# Side-chain swaps in a nanobody against YaaA

The target was the S4 domain-containing protein YaaA from Fusobacterium: MKEIEKIKISTDFIKLDQFLKWVAVCDSGSEAKDIIISNKVKVNDEIEIRRGRKLYPEYKIEVFNRIFIIE

The starting binder was a 118-residue nanobody: QVQLQESGGGLVQPGGSLRLSCAASGSTSSIYSMGWYRQVPGKERELVATIVKKGNANFADSARGRFTISRGNAKNTVYLQMNNLKPEDTAVYYCWSYSRSSSYGPTWGQGTQVTVSS

In silico complex, binder last:
């Protein structure tokens, strides 16, 4: 069973590519973009291909073997 | 297969500094990134800092400018240098590691208490 990581944000939202960098799924915006456009990321149970997708509180993000909920 | 051991917590006065260490053992060659969460009793835990294999680091807004994170030469130890500590930094600090090859998600340490009190 995968553990859900709850991630607090200090702003109204965070963009998906910024988020992947912050939680250290990747090390650059270019790598984040590659992961996103390769259908590796779900936001709220749907594949997301837009690197600029805004993530708000209570959103769920899944990538590789990690599951996150924004707070 | 990865075990994490934190150290360096303690009691410090406001304005003081502490350096936390987290040593990883076991199947450490697969570790991609490491970092630190903290938790104040009764509140949700909060991501404080992360560092990836290539050394790029990220920080929560509350820590930016006061904390630095680094990895040791073997990449199996991560350090959190905390300067200009404030009472609101009081929390249990948990080390965390992530391997992209792991089917289980991240591994967590047991936590180390940091108390900032006059």
């Amino acid at each position: 069973m995968k553990e859900i990581e709850k991630i607090k944000i200090s702003t109204d939202f965070i963009k998906l590519d910024q988020f992947l960098k912050w939680v250290a799924v990747c090390d650059s915006g270019s790598e984040a973009k590659d992961i996103i456009i390769s259908n590796k990321v779900k936001v709220n149970d749907e594949i997301e291909i837009r690197r600029g997708r805004k993530l708000y509180p209570e959103y769920k993000i899944e990538v590789f073997n990690r599951i996150f909920i924004i707070e | 297969q990865v075990q994490l051991q934190e150290s360096g917590g303690g009691l410090v006065q406001p304005g003081g500094s502490l350096r936390l260490s987290c040593a990883a053992s076991g199947s450490t060659s697969s570790i991609y990134s490491m970092g630190w969460y903290r938790q104040v009793p009764g509140k949700e835990r909060e991501l404080v800092a992360t560092i990836v294999k290539k050394g790029n680091a990220n920080f929560a807004d509350s820590a930016r400018g006061r904390f630095t994170i680094s990895r040791g030469n073997a990449k199996n130890t991560v350090y959190l240098q905390m300067n200009n500590l404030k009472p609101e930094d009081t929390a249990v600090y948990y080390c965390w590691s992530y391997s992209r090859s792991s089917s289980y998600g991240p591994t967590w340490g047991q936590g180390t208490q940091v108390t900032v009190s006059s």

Numbering is sequential along each chain, rather than by an antibody scheme. The site centred on the target's Lys21 to Asp27, a helix running into a loop, and included Glu31, Phe64 to Arg66 and residues near the N-terminus. The structures were computed, and every binding outcome was inferred from them without measurement.

## Round 1: Phenylalanine in place of Ser103

The binder's Ser103, in CDR3, only grazed the target's Lys2 and Asn65. With phenylalanine, predicted binding was essentially unchanged, and the starting design remained the current lead. The ring was just as peripheral as the serine.

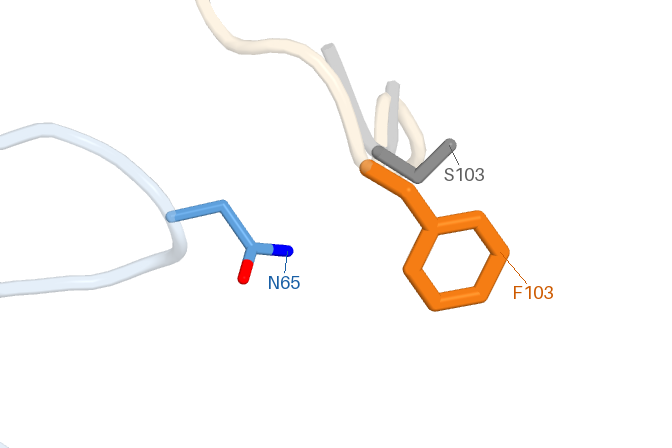
Phenylalanine in place of Ser103 near target Asn65, with the old side chain gray, the new orange and the target blue. Throughout, dashed lines are the polar contacts of just the one model drawn; the description keeps to bonds found in a majority of the models.

## Round 2: Glutamine in place of Thr50

The binder's Thr50, in CDR2, hydrogen-bonded to the backbone of target Trp22 and lay against Val23 and Ala24. Glutamine was predicted to destabilize the complex severely and was dropped. No reliable pose emerged, perhaps because the longer side chain could not fit.

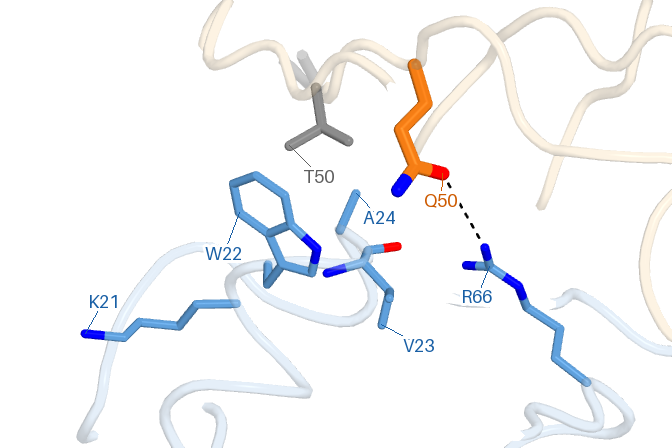
Glutamine in place of Thr50, with target Lys21 to Ala24.

## Round 3: Phenylalanine in place of Tyr32

In the binder's CDR1, Tyr32 rested on target Cys26 and hydrogen-bonded to the Asp27 backbone. The predicted effect was positive, making this the current lead. Phe32 lay along target Val25, Cys26 and Asp27. Broader packing probably outweighed the lost bond and some lost framework contacts.

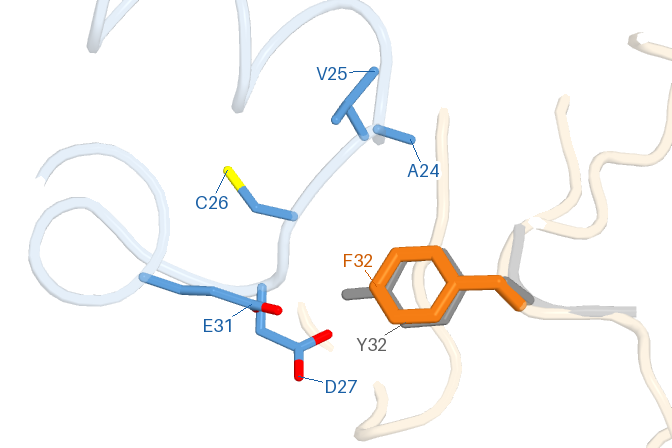
Phenylalanine in place of Tyr32, with target Ala24 to Asp27.

## Round 4: Swaps at 32, 59, 100 and 105

The binder received asparagine in place of Phe32, valine in place of Phe59, phenylalanine in place of Arg100 and leucine in place of Gly105. Besides Phe32's packing, Arg100 had formed a salt bridge with target Glu31, while Phe59 and Gly105 made only glancing contact. Predicted binding was far weaker, and the set was discarded. With four swaps and no dependable pose, no single cause could be assigned.

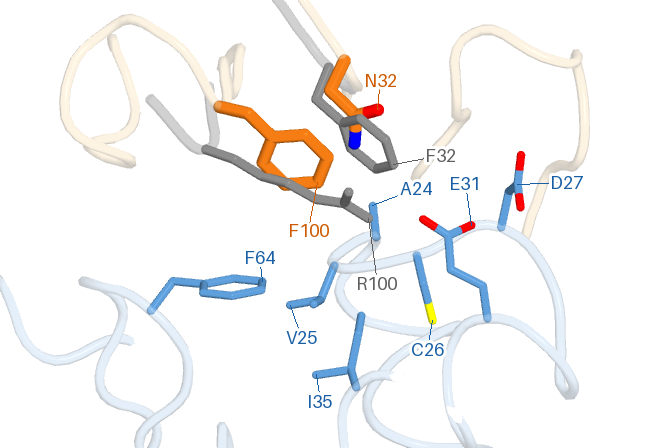
Asparagine in place of Phe32 and phenylalanine in place of Arg100, with target residues including Cys26 and Glu31.

## Round 5: Threonine in place of Ser99

The backbone of binder Ser99 hydrogen-bonded to target Asn65. The predicted effect was neutral, so serine stayed. Thr99 made no lasting contact, while binder Trp108 regained a hydrogen bond to target Glu3, possibly offsetting the loss.

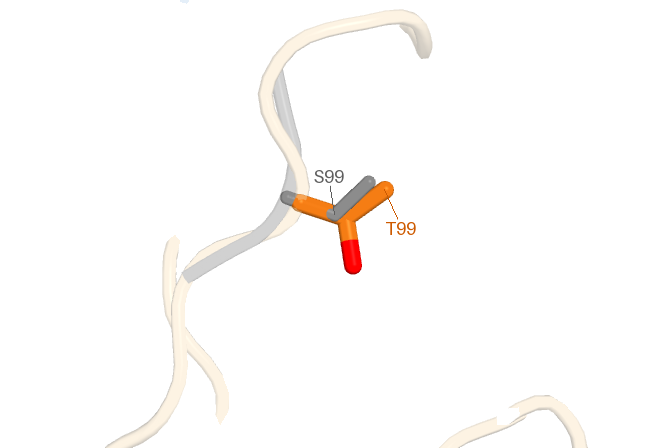
Threonine in place of Ser99, with no target residue near enough to draw.

## Round 6: Glutamate in place of Val52

In CDR2, the binder's Val52 sat against target Ala24 and Asp27. Glutamate had a strongly negative predicted effect and was set aside. The pose became uncertain, plausibly because a longer, acidic side chain crowded and repelled Asp27.

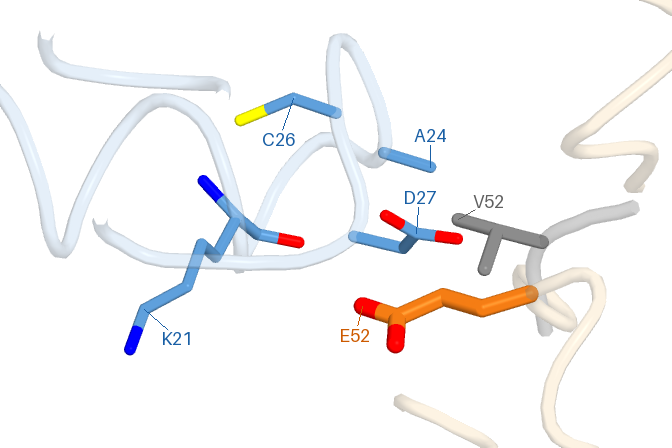
Glutamate in place of Val52, with target Ala24 and Asp27.

## Round 7: Valine in place of Tyr98

The binder's Tyr98, in CDR3, hydrogen-bonded to target Asn65 and packed against it and Arg66. Predicted binding was much weaker with valine, which was not kept. No convincing pose remained, and valine was probably too short to replace the ring.

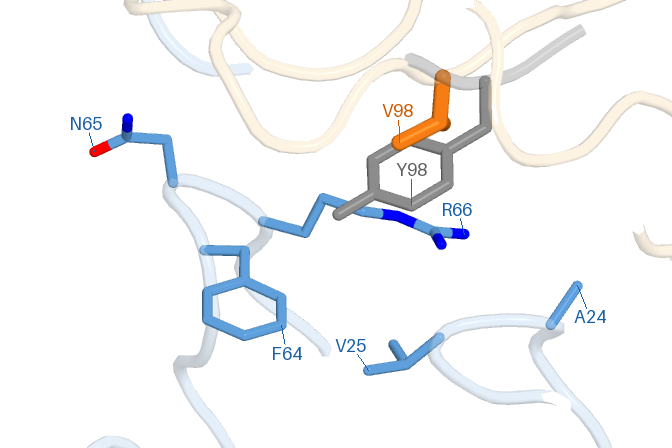
Valine in place of Tyr98, with target Phe64 to Arg66.

## Round 8: Leucine in place of Tyr98

Leucine then replaced the same ring beside target Asn65 and Arg66. It was predicted to destabilize the complex greatly, so tyrosine stayed. The pose was again unreliable, suggesting that a larger aliphatic group could not substitute for a flat aromatic face.

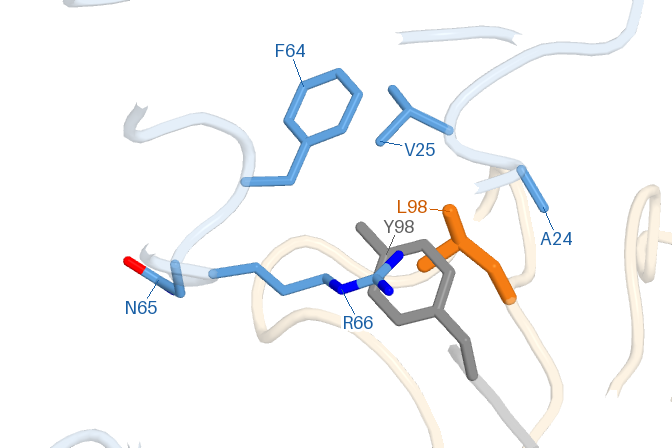
Leucine in place of Tyr98, with target Val25 and Arg66.

## Round 9: Glutamate in place of Tyr98

Glutamate put a negative charge where the ring had met target Arg66. The predicted effect was sharply negative, and the current lead stood. No trustworthy pose formed, so any attraction to the arginine apparently could not make up for the ring.

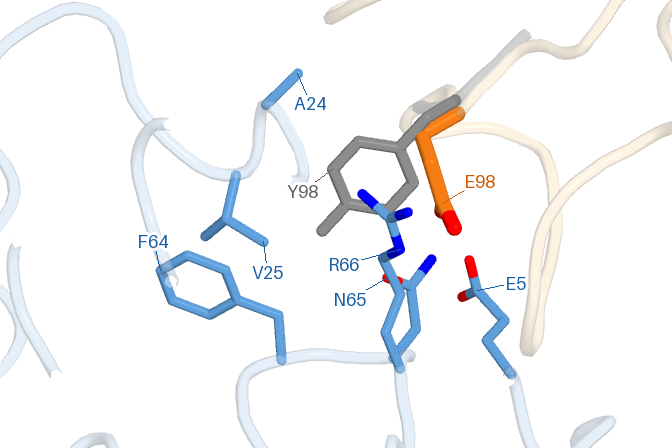
Glutamate in place of Tyr98, overlaid on the earlier design's pose, with target Phe64 to Arg66.

## Round 10: Swaps at 54, 58, 98 and 103

This round put asparagine in place of Lys54, glutamate in place of Asn58, and phenylalanine in place of both Tyr98 and Ser103. On the target, binder Lys54 had formed a salt bridge with Asp27, and Asn58 had touched Trp22 and hydrogen-bonded to the Lys21 backbone. Tyr98 had engaged Asn65 and Arg66, while Ser103 skimmed Asn65.

Together the swaps were predicted to stabilize the complex, and all four entered the current lead. Phe98 now packed against target Val25, Phe64 and Arg66. Asn54 and Glu58 still touched target Asp27 and Trp22, respectively, but lost the earlier polar bonds, and Phe103 stayed peripheral. This round alone could not apportion the credit.

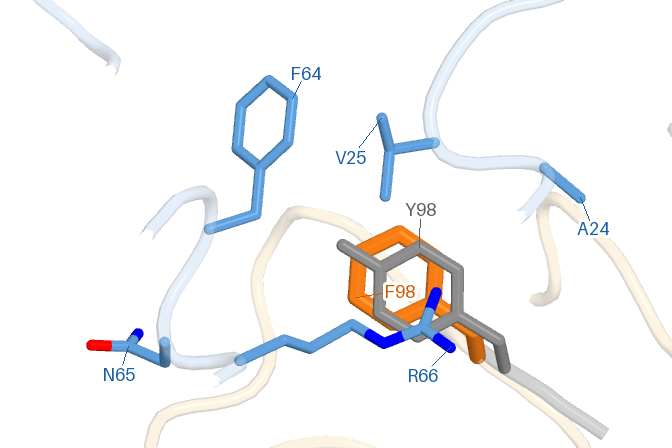
Phenylalanine in place of Tyr98, with target Val25, Phe64 and Arg66.

## Round 11: Threonine in place of Val52

Binder Val52 still lay against target Ala24 and Asp27. Threonine gave stronger predicted binding and was carried forward. It kept that packing and hydrogen-bonded to Asp27, as did binder Asn54, although binder Asn56 lost its bond there. A hydroxyl on a valine-sized side chain likely suited the acidic neighbour.

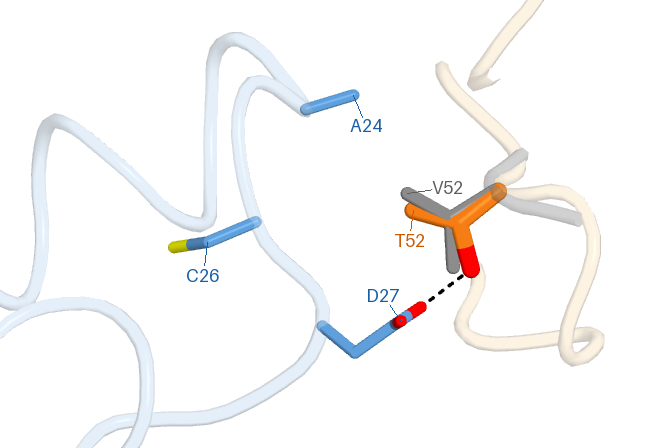
Threonine in place of Val52, with target Ala24, Cys26 and Asp27.

## Round 12: Tyrosine in place of Phe98

Binder Phe98 nestled against target Val25, Phe64 and Arg66. Restoring tyrosine weakened predicted binding, so phenylalanine stayed. Tyr98 hydrogen-bonded to the Phe64 backbone but kept its packing only with Arg66. This isolated one swap from round 10 and suggested that nonpolar packing mattered more here than a hydrogen bond.

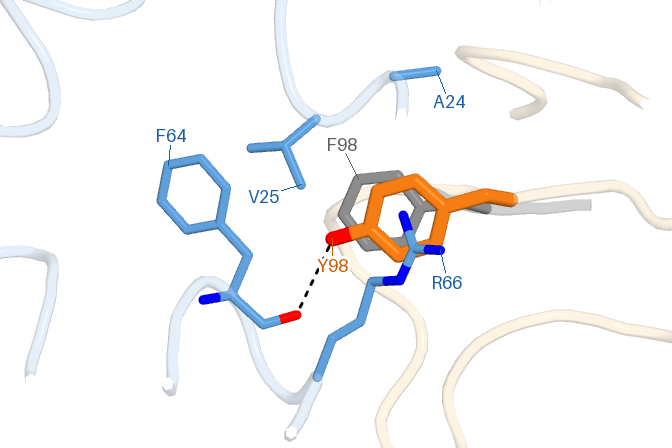
Tyrosine in place of Phe98, with target Val25, Phe64 and Arg66.

## Round 13: Glutamine in place of Arg100

The binder's Arg100, in CDR3, paired with target Glu31, hydrogen-bonded to the Val25 backbone and leaned on Phe64. The predicted effect was negative, and arginine was retained. Glutamine preserved everything but the salt bridge, pointing to the charge as the likely difference.

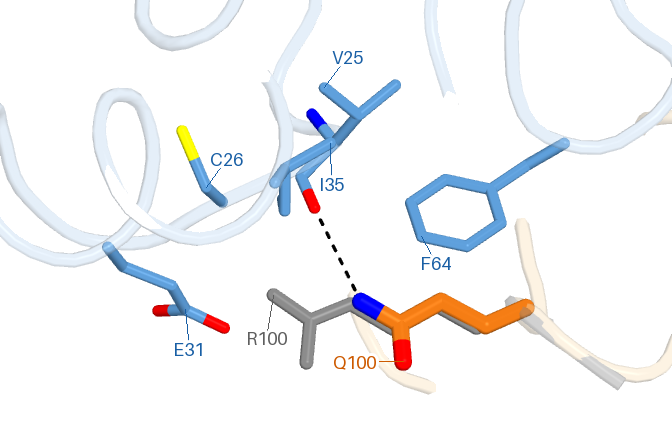
Glutamine in place of Arg100, with target Val25, Glu31 and Phe64.

## Round 14: Swaps at 50, 52, 103 and 106

The binder took phenylalanine in place of Thr50, lysine in place of Thr52, glutamine in place of Phe103 and aspartate in place of Pro106. The threonines had engaged target Trp22, Ala24 and Asp27, Pro106 had touched target Arg66, and Phe103 was marginal. The combination was predicted to destabilize the complex badly and was abandoned. No credible pose resulted; crowding at 50 and 52 was a plausible cause, but was not isolated.

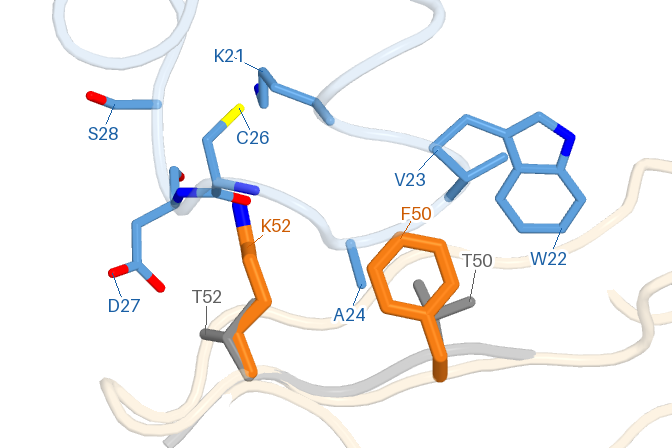
Phenylalanine in place of Thr50 and lysine in place of Thr52, overlaid on the earlier design's pose, with target Lys21 to Ala24 and Asp27.

## Round 15: Asparagine in place of Gly105

In CDR3, binder Gly105 only brushed target Asn65 and Arg66. Predicted binding grew stronger, and asparagine joined the current lead. It hydrogen-bonded to the target's Phe64 backbone and took over packing on Arg66 from binder Pro106. A short amide seemingly filled unused space.

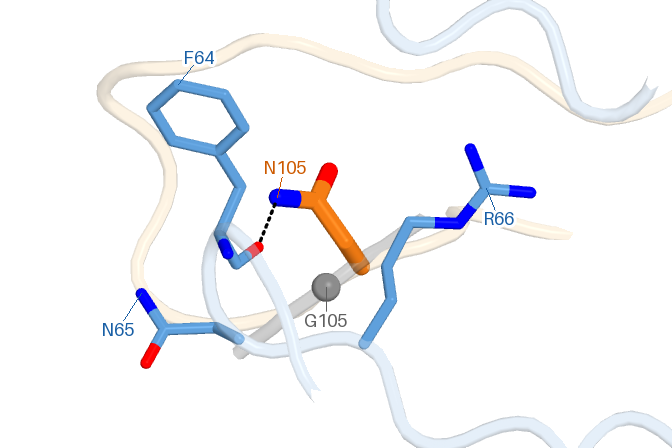
Asparagine in place of Gly105, with target Phe64 to Arg66.

## Round 16: Serine in place of Thr50

Binder Thr50 hydrogen-bonded to the target's Trp22 backbone and packed against Trp22 and Ala24. Serine's predicted effect was heavily negative, so threonine stayed. No secure pose was found despite the retained hydroxyl. Taken with glutamine's result, this suggested a snug space requiring threonine's shape, methyl group included.

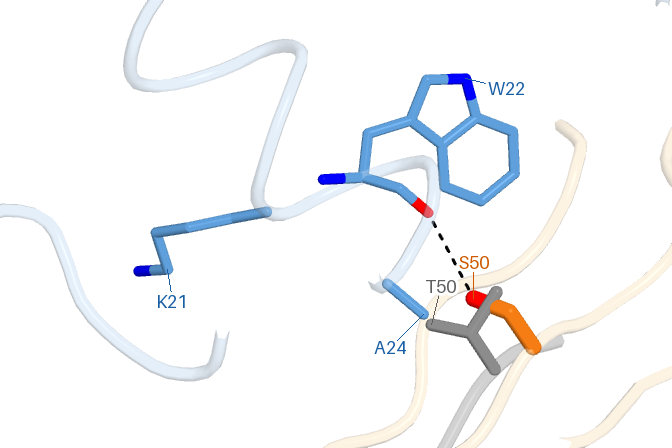
Serine in place of Thr50, with target Lys21, Trp22 and Ala24.

## Round 17: Arginine in place of Asn105

Binder Asn105 held the target's Phe64 backbone and rested on Arg66. With arginine, predicted binding fell steeply, and the swap was declined. Arg105 lost those contacts and merely grazed target Asn65, perhaps because of its length or repulsion from Arg66.

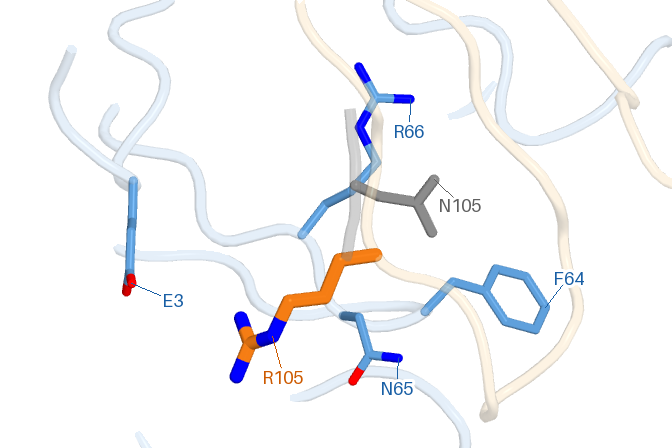
Arginine in place of Asn105, with target Phe64 to Arg66.

## The final design

The overall best came from round 15: QVQLQESGGGLVQPGGSLRLSCAASGSTSSIFSMGWYRQVPGKERELVATITKNGNAEFADSARGRFTISRGNAKNTVYLQMNNLKPEDTAVYYCWSFSRSSFYNPTWGQGTQVTVSS

It carried Phe32, Thr52, Asn54, Glu58, Phe98, Phe103 and Asn105, with a confidently modelled interface and far stronger predicted binding than the start. In this model, binder Glu58 formed a salt bridge with target Lys21, and Thr52 packed on target Asp27 without the earlier hydrogen bond.

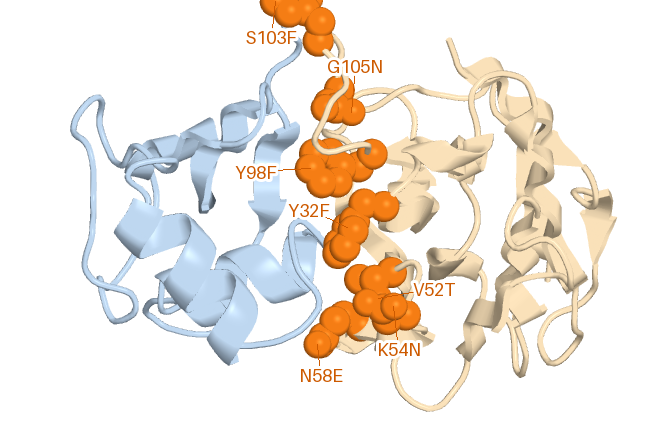
The final complex, with the target pale blue, the binder pale orange and side chains differing from the start as orange spheres.

## What this target wants

The predictions favored phenylalanine over tyrosine at binder positions 32 and 98, packing against target Ala24 to Cys26 and against Val25, Phe64 and Arg66, respectively. They favored threonine at 50 against target Trp22, threonine at 52 beside Asp27, arginine at 100 opposite Glu31, and asparagine at 105 by the Phe64 backbone. Framework contacts with target Glu3, Glu5 and Lys6 supported the modelled interface but went untested, while binder positions 99 and 103 tolerated the single swaps tried.

The predictions argued against resizing the side chain at 50, removing the ring at 98 or the charge at 100, and placing like charges together, as with glutamate at 52 or arginine at 105.